Shaping a minibinder against FlgC

The starting design is a 67-residue minibinder that rests its first and third helices against a largely helical face of FlgC, a rod protein of the bacterial flagellar basal body.

Target sequence: MSLDRIFNIAGSALNAQTTRMNTTASNLANAGTVSGNEGEAFRAKRAMFKTILDQQTKSHEQGYAGGVRVEKITDDPAPIRKMSDPGNPMADKEGYVYLANVNEMTEMVEMMSASRSYQNNVEVVNTTRQMLMRTIDIIKT

Starting binder: MLTLAEVFLEMAIIYEENKDKPPETFEKIFLEIAKENGVSESITKRVIRVFKKMYKEYQKEKEKEKQ

The two are predicted to dock like this:
């Protein structure tokens, strides 16, 4: 396994975690929004990931998984809830506002998990760089 | 200037480093970071509320473990 492959695998994991963090940040930023109809209500976004398969090529039986990539960003299917708030300027004709389907605590837990994964992947890249620098130092001394 | 996700990442790190201190410690830092990076006051206050909820749950669990 070459150092370039280690960097590529760790780099793809960093990209995946960055996408997760961006998605979660958007959900948190919109968690408190309301709208005047169900169709305009904010829906939580979900990033879906797929393992990159090197083994798809039949000419290379020793293929390895090449990391992960974002396959798509989709809406959370949870139903939009409504709340009676007739004094709200956003309320519809019947006095309802429509709530984002975001659970703030769940999104925060996801954010904390993503930040730990992000930090771990940065540490892998830094450790690989440090191992390379130590090898160079040994040769010169 | 950090992106919104980068601001929230920094807040998560600062929270973990300061969760054994009074919540005003991380709240003050969060307000400063959000202002410096153009995060709206309404988003910032909402996120601080969620971190304070996490803080309260952490303190409850910490007290149970000491009993």
């Amino acid at each position: 396994m070459s150092l370039d492959r280690i960097f590529n695998i760790a780099g793809s994991a960093l990209n995946a975690q960055t996408t997760r963090m961006n998605t979660t940040a958007s959900n948190l930023a919109n968690a408190g929004t309301v709208s005047g109809n169900e169709g305009e209500a904010f829906r939580a976004k979900r990033a879906m990931f797929k393992t990159i398969l090197d083994q798809q090529t039949k000419s290379h039986e020793q293929g390895y998984a090449g990391g992960v990539r974002v396959e798509k960003i989709t809406d959370d299917p949870a139903p939009i809830r409504k709340m009676s708030d007739p004094g709200n300027p956003m309320a519809d004709k019947e006095g309802y506002v429509y709530l984002a389907n975001v659970n703030e605590m769940t999104e925060m837990v996801e954010m904390m998990s993503a930040s730990r994964s992000y930090q771990n992947n940065v540490e892998v890249v830094n450790t690989t760089r440090q191992m390379l620098m130590r090898t160079i130092d040994i040769i010169k001394t | 200037m950090l992106t919104l996700a980068e601001v929230f990442l920094e807040m998560a790190i600062i929270y973990e480093e300061n969760k054994d201190k009074p919540p005003e410690t991380f709240e003050k830092i969060f307000l400063e970071i959000a202002k410096e990076n153009g995060v709206s006051e309404s988003i910032t206050k909402r996120v601080i509320r969620v971190f304070k909820k996490m803080y309260k749950e952490y303190q409850k669990e910490k007290e149970k473990e000491k009993q």

Binder helix 1 lies along the target's M21, A25, M111, M112 and S115, while helix 3 covers A29, M105 and M108. Salt bridges join binder E16 to target R116 and binder R46 to target E104. Nothing here was made or tested; all structures and binding effects are computed. Each trial mutates the incumbent, the best design so far, and mutations always refer to the binder.

Binder F8 touches the target's A25, L28 and M111, and A12 touches M112. With F8V+A12T, is predicted binding tightened or loosened? Loosened, by the look of it, and no reliable pose emerges. Valine may leave too much space, or threonine's hydroxyl may suit the methionine surface poorly.

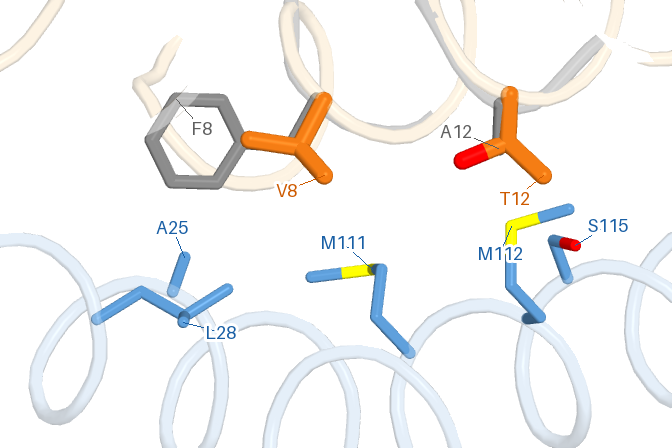
F8V+A12T overlaid on the earlier pose near target L28, M111 and M112, with old side chains gray, new ones orange and target residues blue. Dashes in these pictures mark polar contacts in a single prediction; some don't hold up in repeat predictions, and the text doesn't count them.

Binder R46 pairs with target E104 and hydrogen-bonds to the backbone of A29, while A12 sits against M112. Does A12G+R46K strengthen, weaken or preserve binding? Weakens, by the computed estimate. The variant's placement is uncertain. Lysine keeps the charge, whereas glycine removes a nonpolar contact and tends to destabilize helices, making it a plausible but unproven culprit.

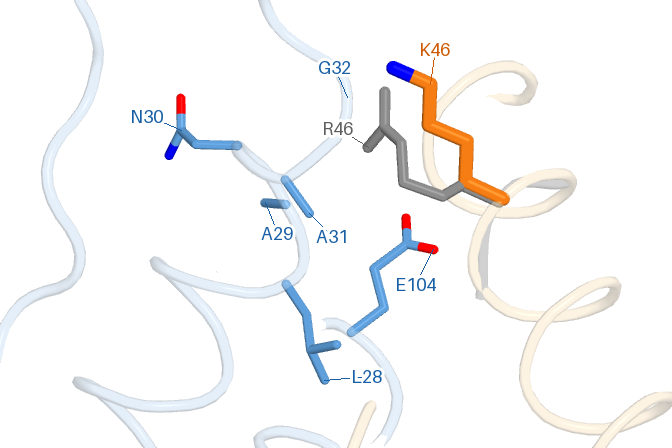
R46K overlaid on the earlier pose near target A29 and E104.

Binder E16 lies against target M112 and pairs with R116, much as R46 pairs with E104. What happens if we go with E16D+R46K? Predicted binding gets weaker, with no dependable pose to inspect. Both charges survive, so shortening the two salt-bridging side chains together may be the difficulty.

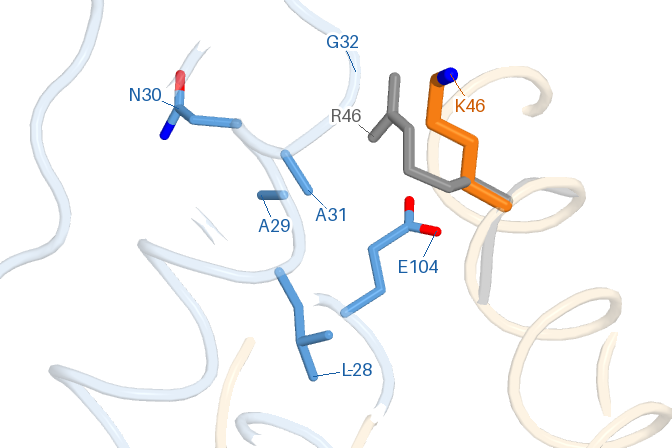
R46K superimposed on the earlier pose beside target L28, A29 and E104.

Binder Y15 only grazes target M112. How should Y15F rank against the incumbent? About level in predicted binding. Without its hydroxyl the ring makes fuller contact with M112, but this brings no evident gain, and the starting design stays.

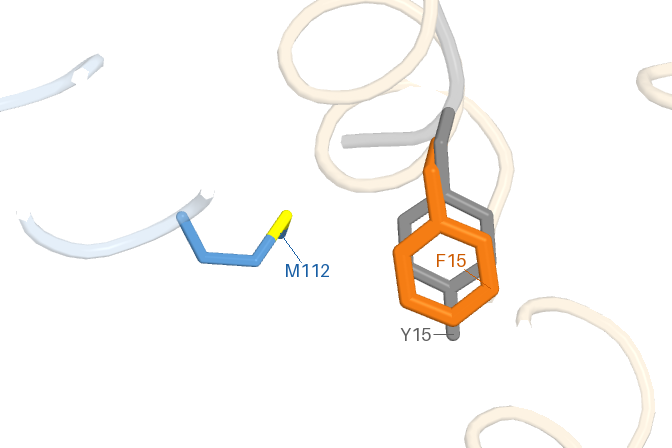
Y15F beside target M112.

Binder A12 and E16 both touch target M112, and E16 also bridges to R116. Is binding better after A12V+E16D, or not? Better, the prediction says. V12 reaches both M111 and M112, while D16 loses the bridge in this model and merely brushes M112. Elsewhere, binder I14 meets target M133 and V47 meets L28. Extra nonpolar bulk at position 12 probably helps, though its share is not isolated. Both mutations are carried forward.

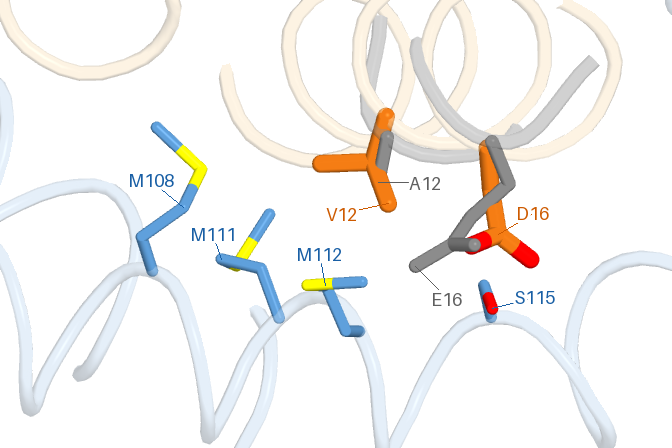
A12V+E16D near target M111, M112 and S115, with the old binder overlaid on the new pose.

Binder L9 now nestles among the target's M21, M111, A114, S115 and Y118. Would one anticipate L9H to bind less well than the incumbent? No; better binding is predicted. H9 keeps contact with M21 and S115 and hydrogen-bonds to the serine. The pose shifts: binder V12 trades M111 for S115, I14 leaves M133, R46 leaves G32, and K19 approaches the like-charged R116. Histidine seems to suit this partly polar patch by offering both a ring and a hydrogen bond. L9H joins the incumbent.

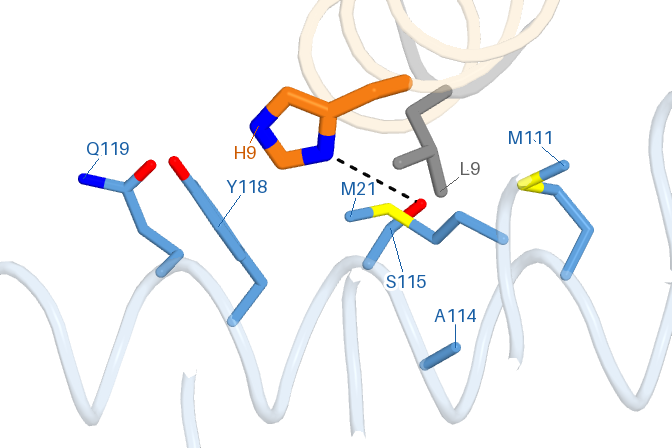
L9H among target M21, S115, Y118 and Q119.

Binder L4 touches target A25, F51 touches M108, and R49 skims E104. With L4D+R49K+F51H, is the modelled binding tightened or loosened? Loosened, it appears. K49 gains a salt bridge to E104, but D4 only brushes N22, H51 has no lasting contact, and binder F8 loses L28. Making two nonpolar contacts polar probably costs more than the bridge returns.

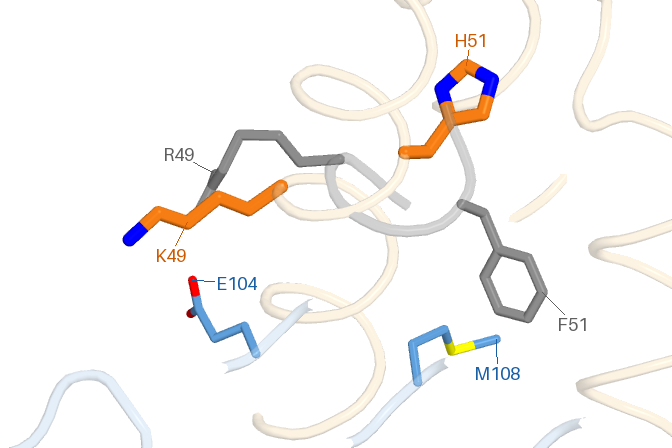
R49K+F51H near target E104 and M108.

Binder H9 touches target M21 and hydrogen-bonds to S115, while V47 lies at the fringe of M108. What is your best estimate for H9I+V47H: stronger, weaker or preserved binding? Much weaker, by the computed estimate, and the binder cannot be placed reliably. Isoleucine cannot make the side-chain hydrogen bond, and histidine at 47 may crowd a nonpolar space. Either could contribute.

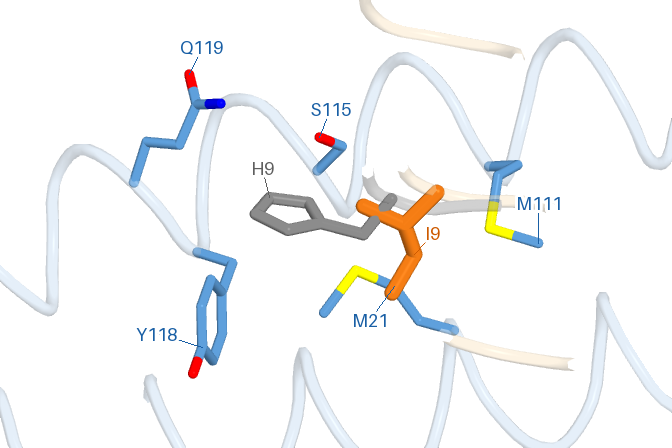
H9I near target M21, S115 and Y118.

Binder L4 rests on target A25, A5 meets M21 and N22, and D16 forms a salt bridge with R116 in the incumbent's pose. What happens with L4Y+A5T+D16N? Binding is predicted to weaken. Y4 moves to A29 and T5 adds a hydrogen bond to N22, but N16 loses its hold on the target, and binder V12 leaves S115. The lost charge pair may outweigh the new contacts, although the mutations are not separated.

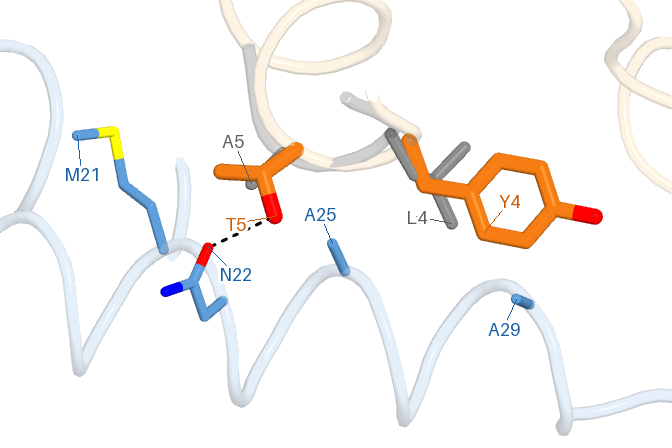
A5T+L4Y beside target M21, N22, A25 and A29.

Binder F8 spans the target's A25, L28 and M111, V50 meets E104, M105 and M108, and K53 touches M105. Where should F8I+V50L+K53E rank against the incumbent? Above it in predicted binding. I8 retains only M111, L50 and E53 keep their predecessors' partners, and binder R46 loses its hydrogen bond to A29. These contacts do not explain the gain, though leucine favors helices more than valine and may fill the space better. All three mutations are kept.

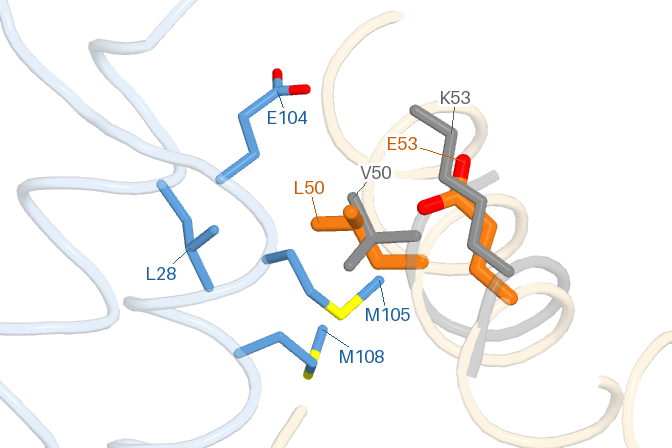
V50L+K53E near target E104, M105 and M108.

Binder A5 sits against target M21 and N22, V47 grazes M108, and R49 now pairs with E104. Is binding better after A5S+V47A+R49V, or not? It is predicted to be far worse, and no convincing pose results. Valine cannot keep the salt bridge, and the other mutations reduce nonpolar surface, so several losses may add up.

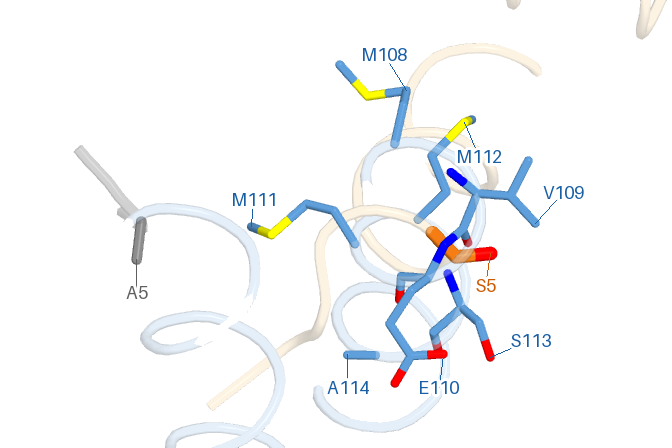
A5S overlaid on the earlier pose, with target M108, M111 and M112 drawn.

Binder I13 lightly touches target Q119. R46 now hydrogen-bonds to the backbone of L28, contacts A31 and pairs with E104. Would one expect I13V+R46K to bind less well than the incumbent? No, comparable binding is expected. V13 still skims Q119, and K46 keeps the hydrogen bond and salt bridge while losing A31. Lysine can apparently serve here, which cautions against blaming it alone for the earlier losses. The incumbent stays.

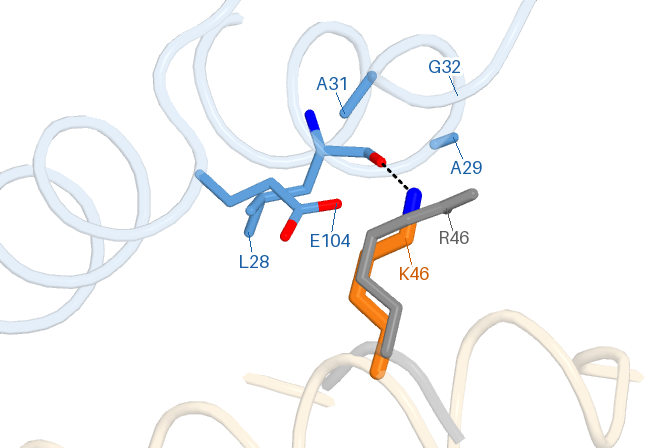
R46K near target L28, A31 and E104.

Binder I43 touches target A29, R46 holds L28 and E104, and M54 lies across M105, V109 and M112. With I43Y+R46I+M54F, is predicted binding tightened or loosened? Greatly loosened, by the look of it, leaving the pose unresolved. Isoleucine can supply neither the charge nor the side-chain hydrogen bond at 46, and the two new rings may be hard to accommodate.

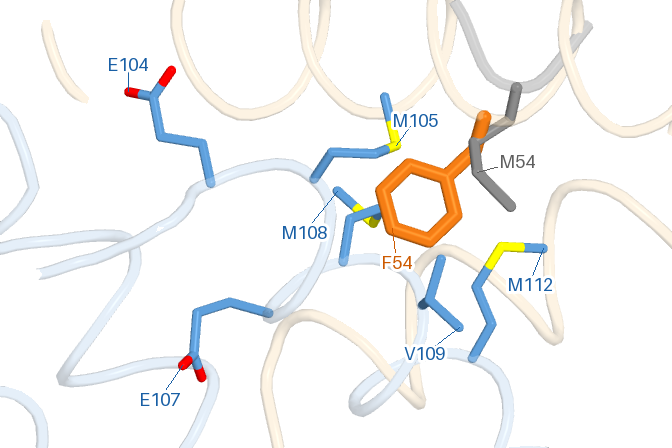
M54F overlaid on the earlier pose near target M105, V109 and M112.

Binder L4 covers target A25 and A29, and I8 touches M111. Would you estimate that L4F+I8Y strengthens, weakens or preserves binding? Weakens it greatly, by the computed estimate, with no trustworthy placement. Earlier incumbents had phenylalanine at 8, so a ring alone is an unlikely explanation. Tyrosine's hydroxyl or the combined bulk may be responsible.

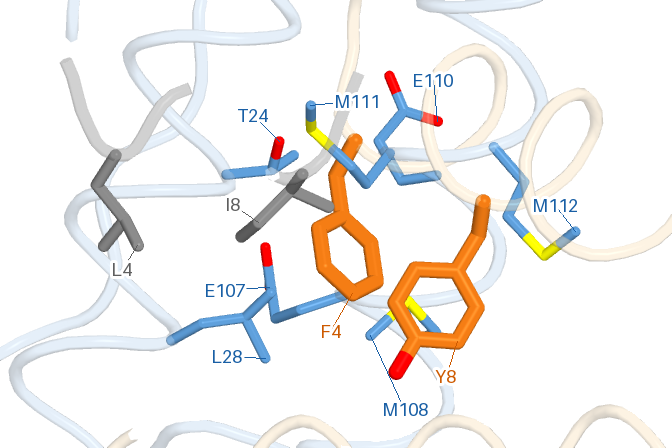
L4F+I8Y overlaid on the earlier pose near target L28, M108 and M111.

Binder I43 lies against target A29, and L50 against E104, M105 and M108. What happens if we go with I43W+L50V? Predicted binding gets much weaker, and the pose is uncertain. Valine at 50 was compatible with earlier poses, so suspicion leans toward the bulky tryptophan, though giving up leucine may also matter.

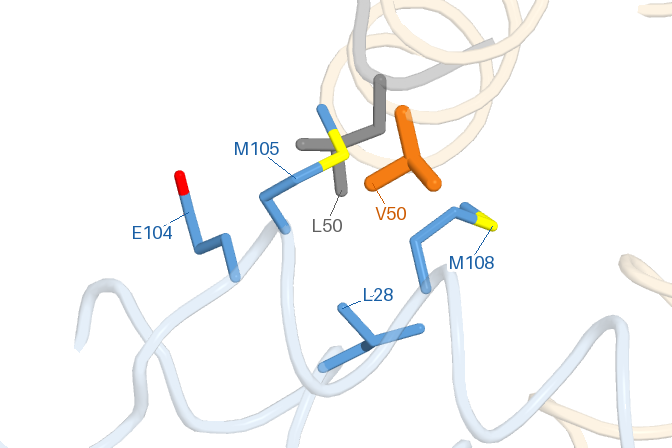
L50V overlaid on the earlier pose near target E104, M105 and M108.

Binder G38 is in a loop with no sustained target contact, and M54 touches the target's M105, V109 and M112. How should G38K+M54Q rank against the incumbent? Above it, according to the prediction. K38 also makes no lasting contact, while Q54 keeps M105 and M112 but loses V109. The contacts leave the gain unexplained, and it could come from either position. Both mutations are carried forward.

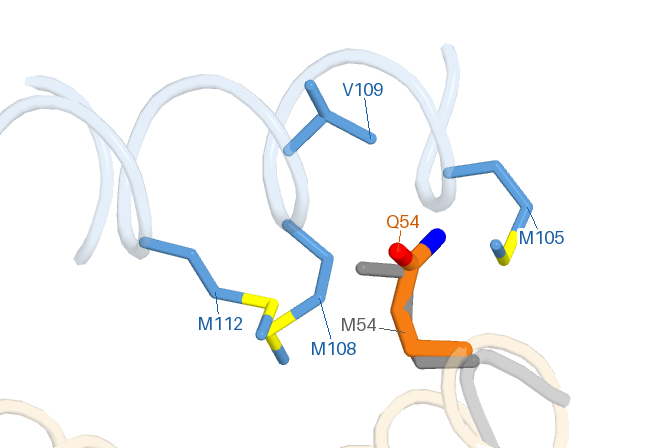
M54Q near target M105, V109 and M112.

Binder I43 touches target A29, and F51 touches M108. Is binding better after I43M+F51Y, or not? It is far worse in the prediction, with no settled pose. A hydroxyl may be unwelcome beside M108, in keeping with the earlier loss involving histidine at 51. Methionine might also fit A29 less snugly than isoleucine.

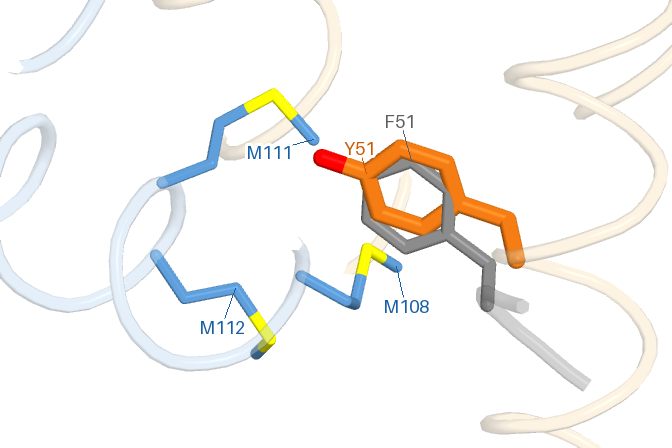
F51Y near target M108, M111 and M112.

Binder V12 contacts target M112 and S115, and Q54 contacts M105 and M112. Would one anticipate V12N+Q54L to bind less well than the incumbent? Yes, much weaker binding is predicted, and no reliable pose is found. Asparagine puts a polar group against M112, as threonine did earlier. Branched leucine may also fit position 54 less well than flexible methionine or glutamine.

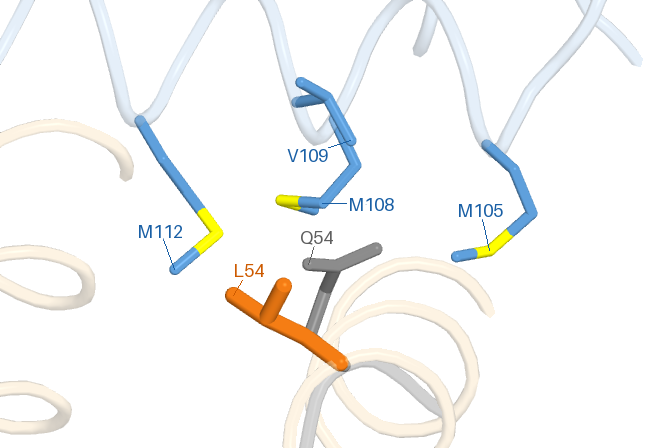
Q54L overlaid on the earlier pose near target M105, M108 and M112.

The best design overall carries F8I+L9H+V12 in helix 1, that valine coming from A12V, together with E16D+G38K+V50L+K53E+M54Q. Its modelled interface is confident, and it is predicted to bind far better than the start.

Final binder: MLTLAEVIHEMVIIYDENKDKPPETFEKIFLEIAKENKVSESITKRVIRLFKEQYKEYQKEKEKEKQ

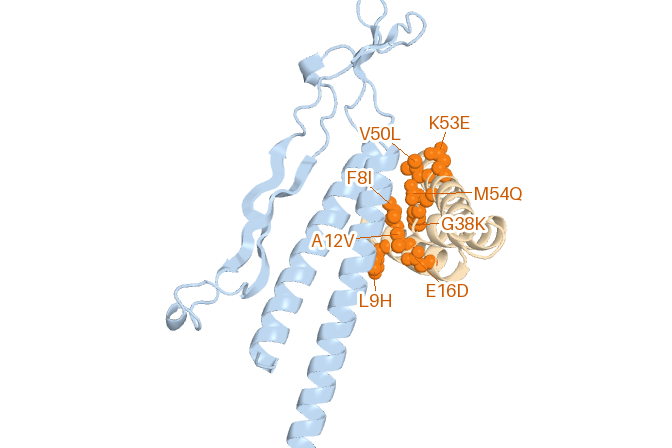
The final complex, with the target pale blue, the binder pale orange and side chains that differ from the start as orange spheres.

Against FlgC, the predictions favor nonpolar cover for the target's methionines: binder I8 on M111, V12 on M112, L50 on M105 and M108, and F51 on M108. At the other end of this patch, binder L4 and I43 cover target A25 and A29, and the small A5 sits against M21 and N22. Position 54 accepts a flexible, unbranched side chain, with glutamine in the best design.

The favored polar contacts are specific. Histidine at binder position 9, the one gain traced to a single mutation, hydrogen-bonds to target S115 and Q119 in the final model. An acid at 16 pairs with R116. Arginine or lysine at 46 reaches both E104 and the backbone around L28, with R49 also pairing with E104. Positions 13 and 15 appear tolerant of conservative changes.

The predictions disfavor glycine or polar residues at 12, polar rings at 51, replacing the aliphatic side chains at 4 and 43 with aromatic ones, and removing the charges facing E104 and R116. These warnings come from combined mutations, so each remains an inference about its own position.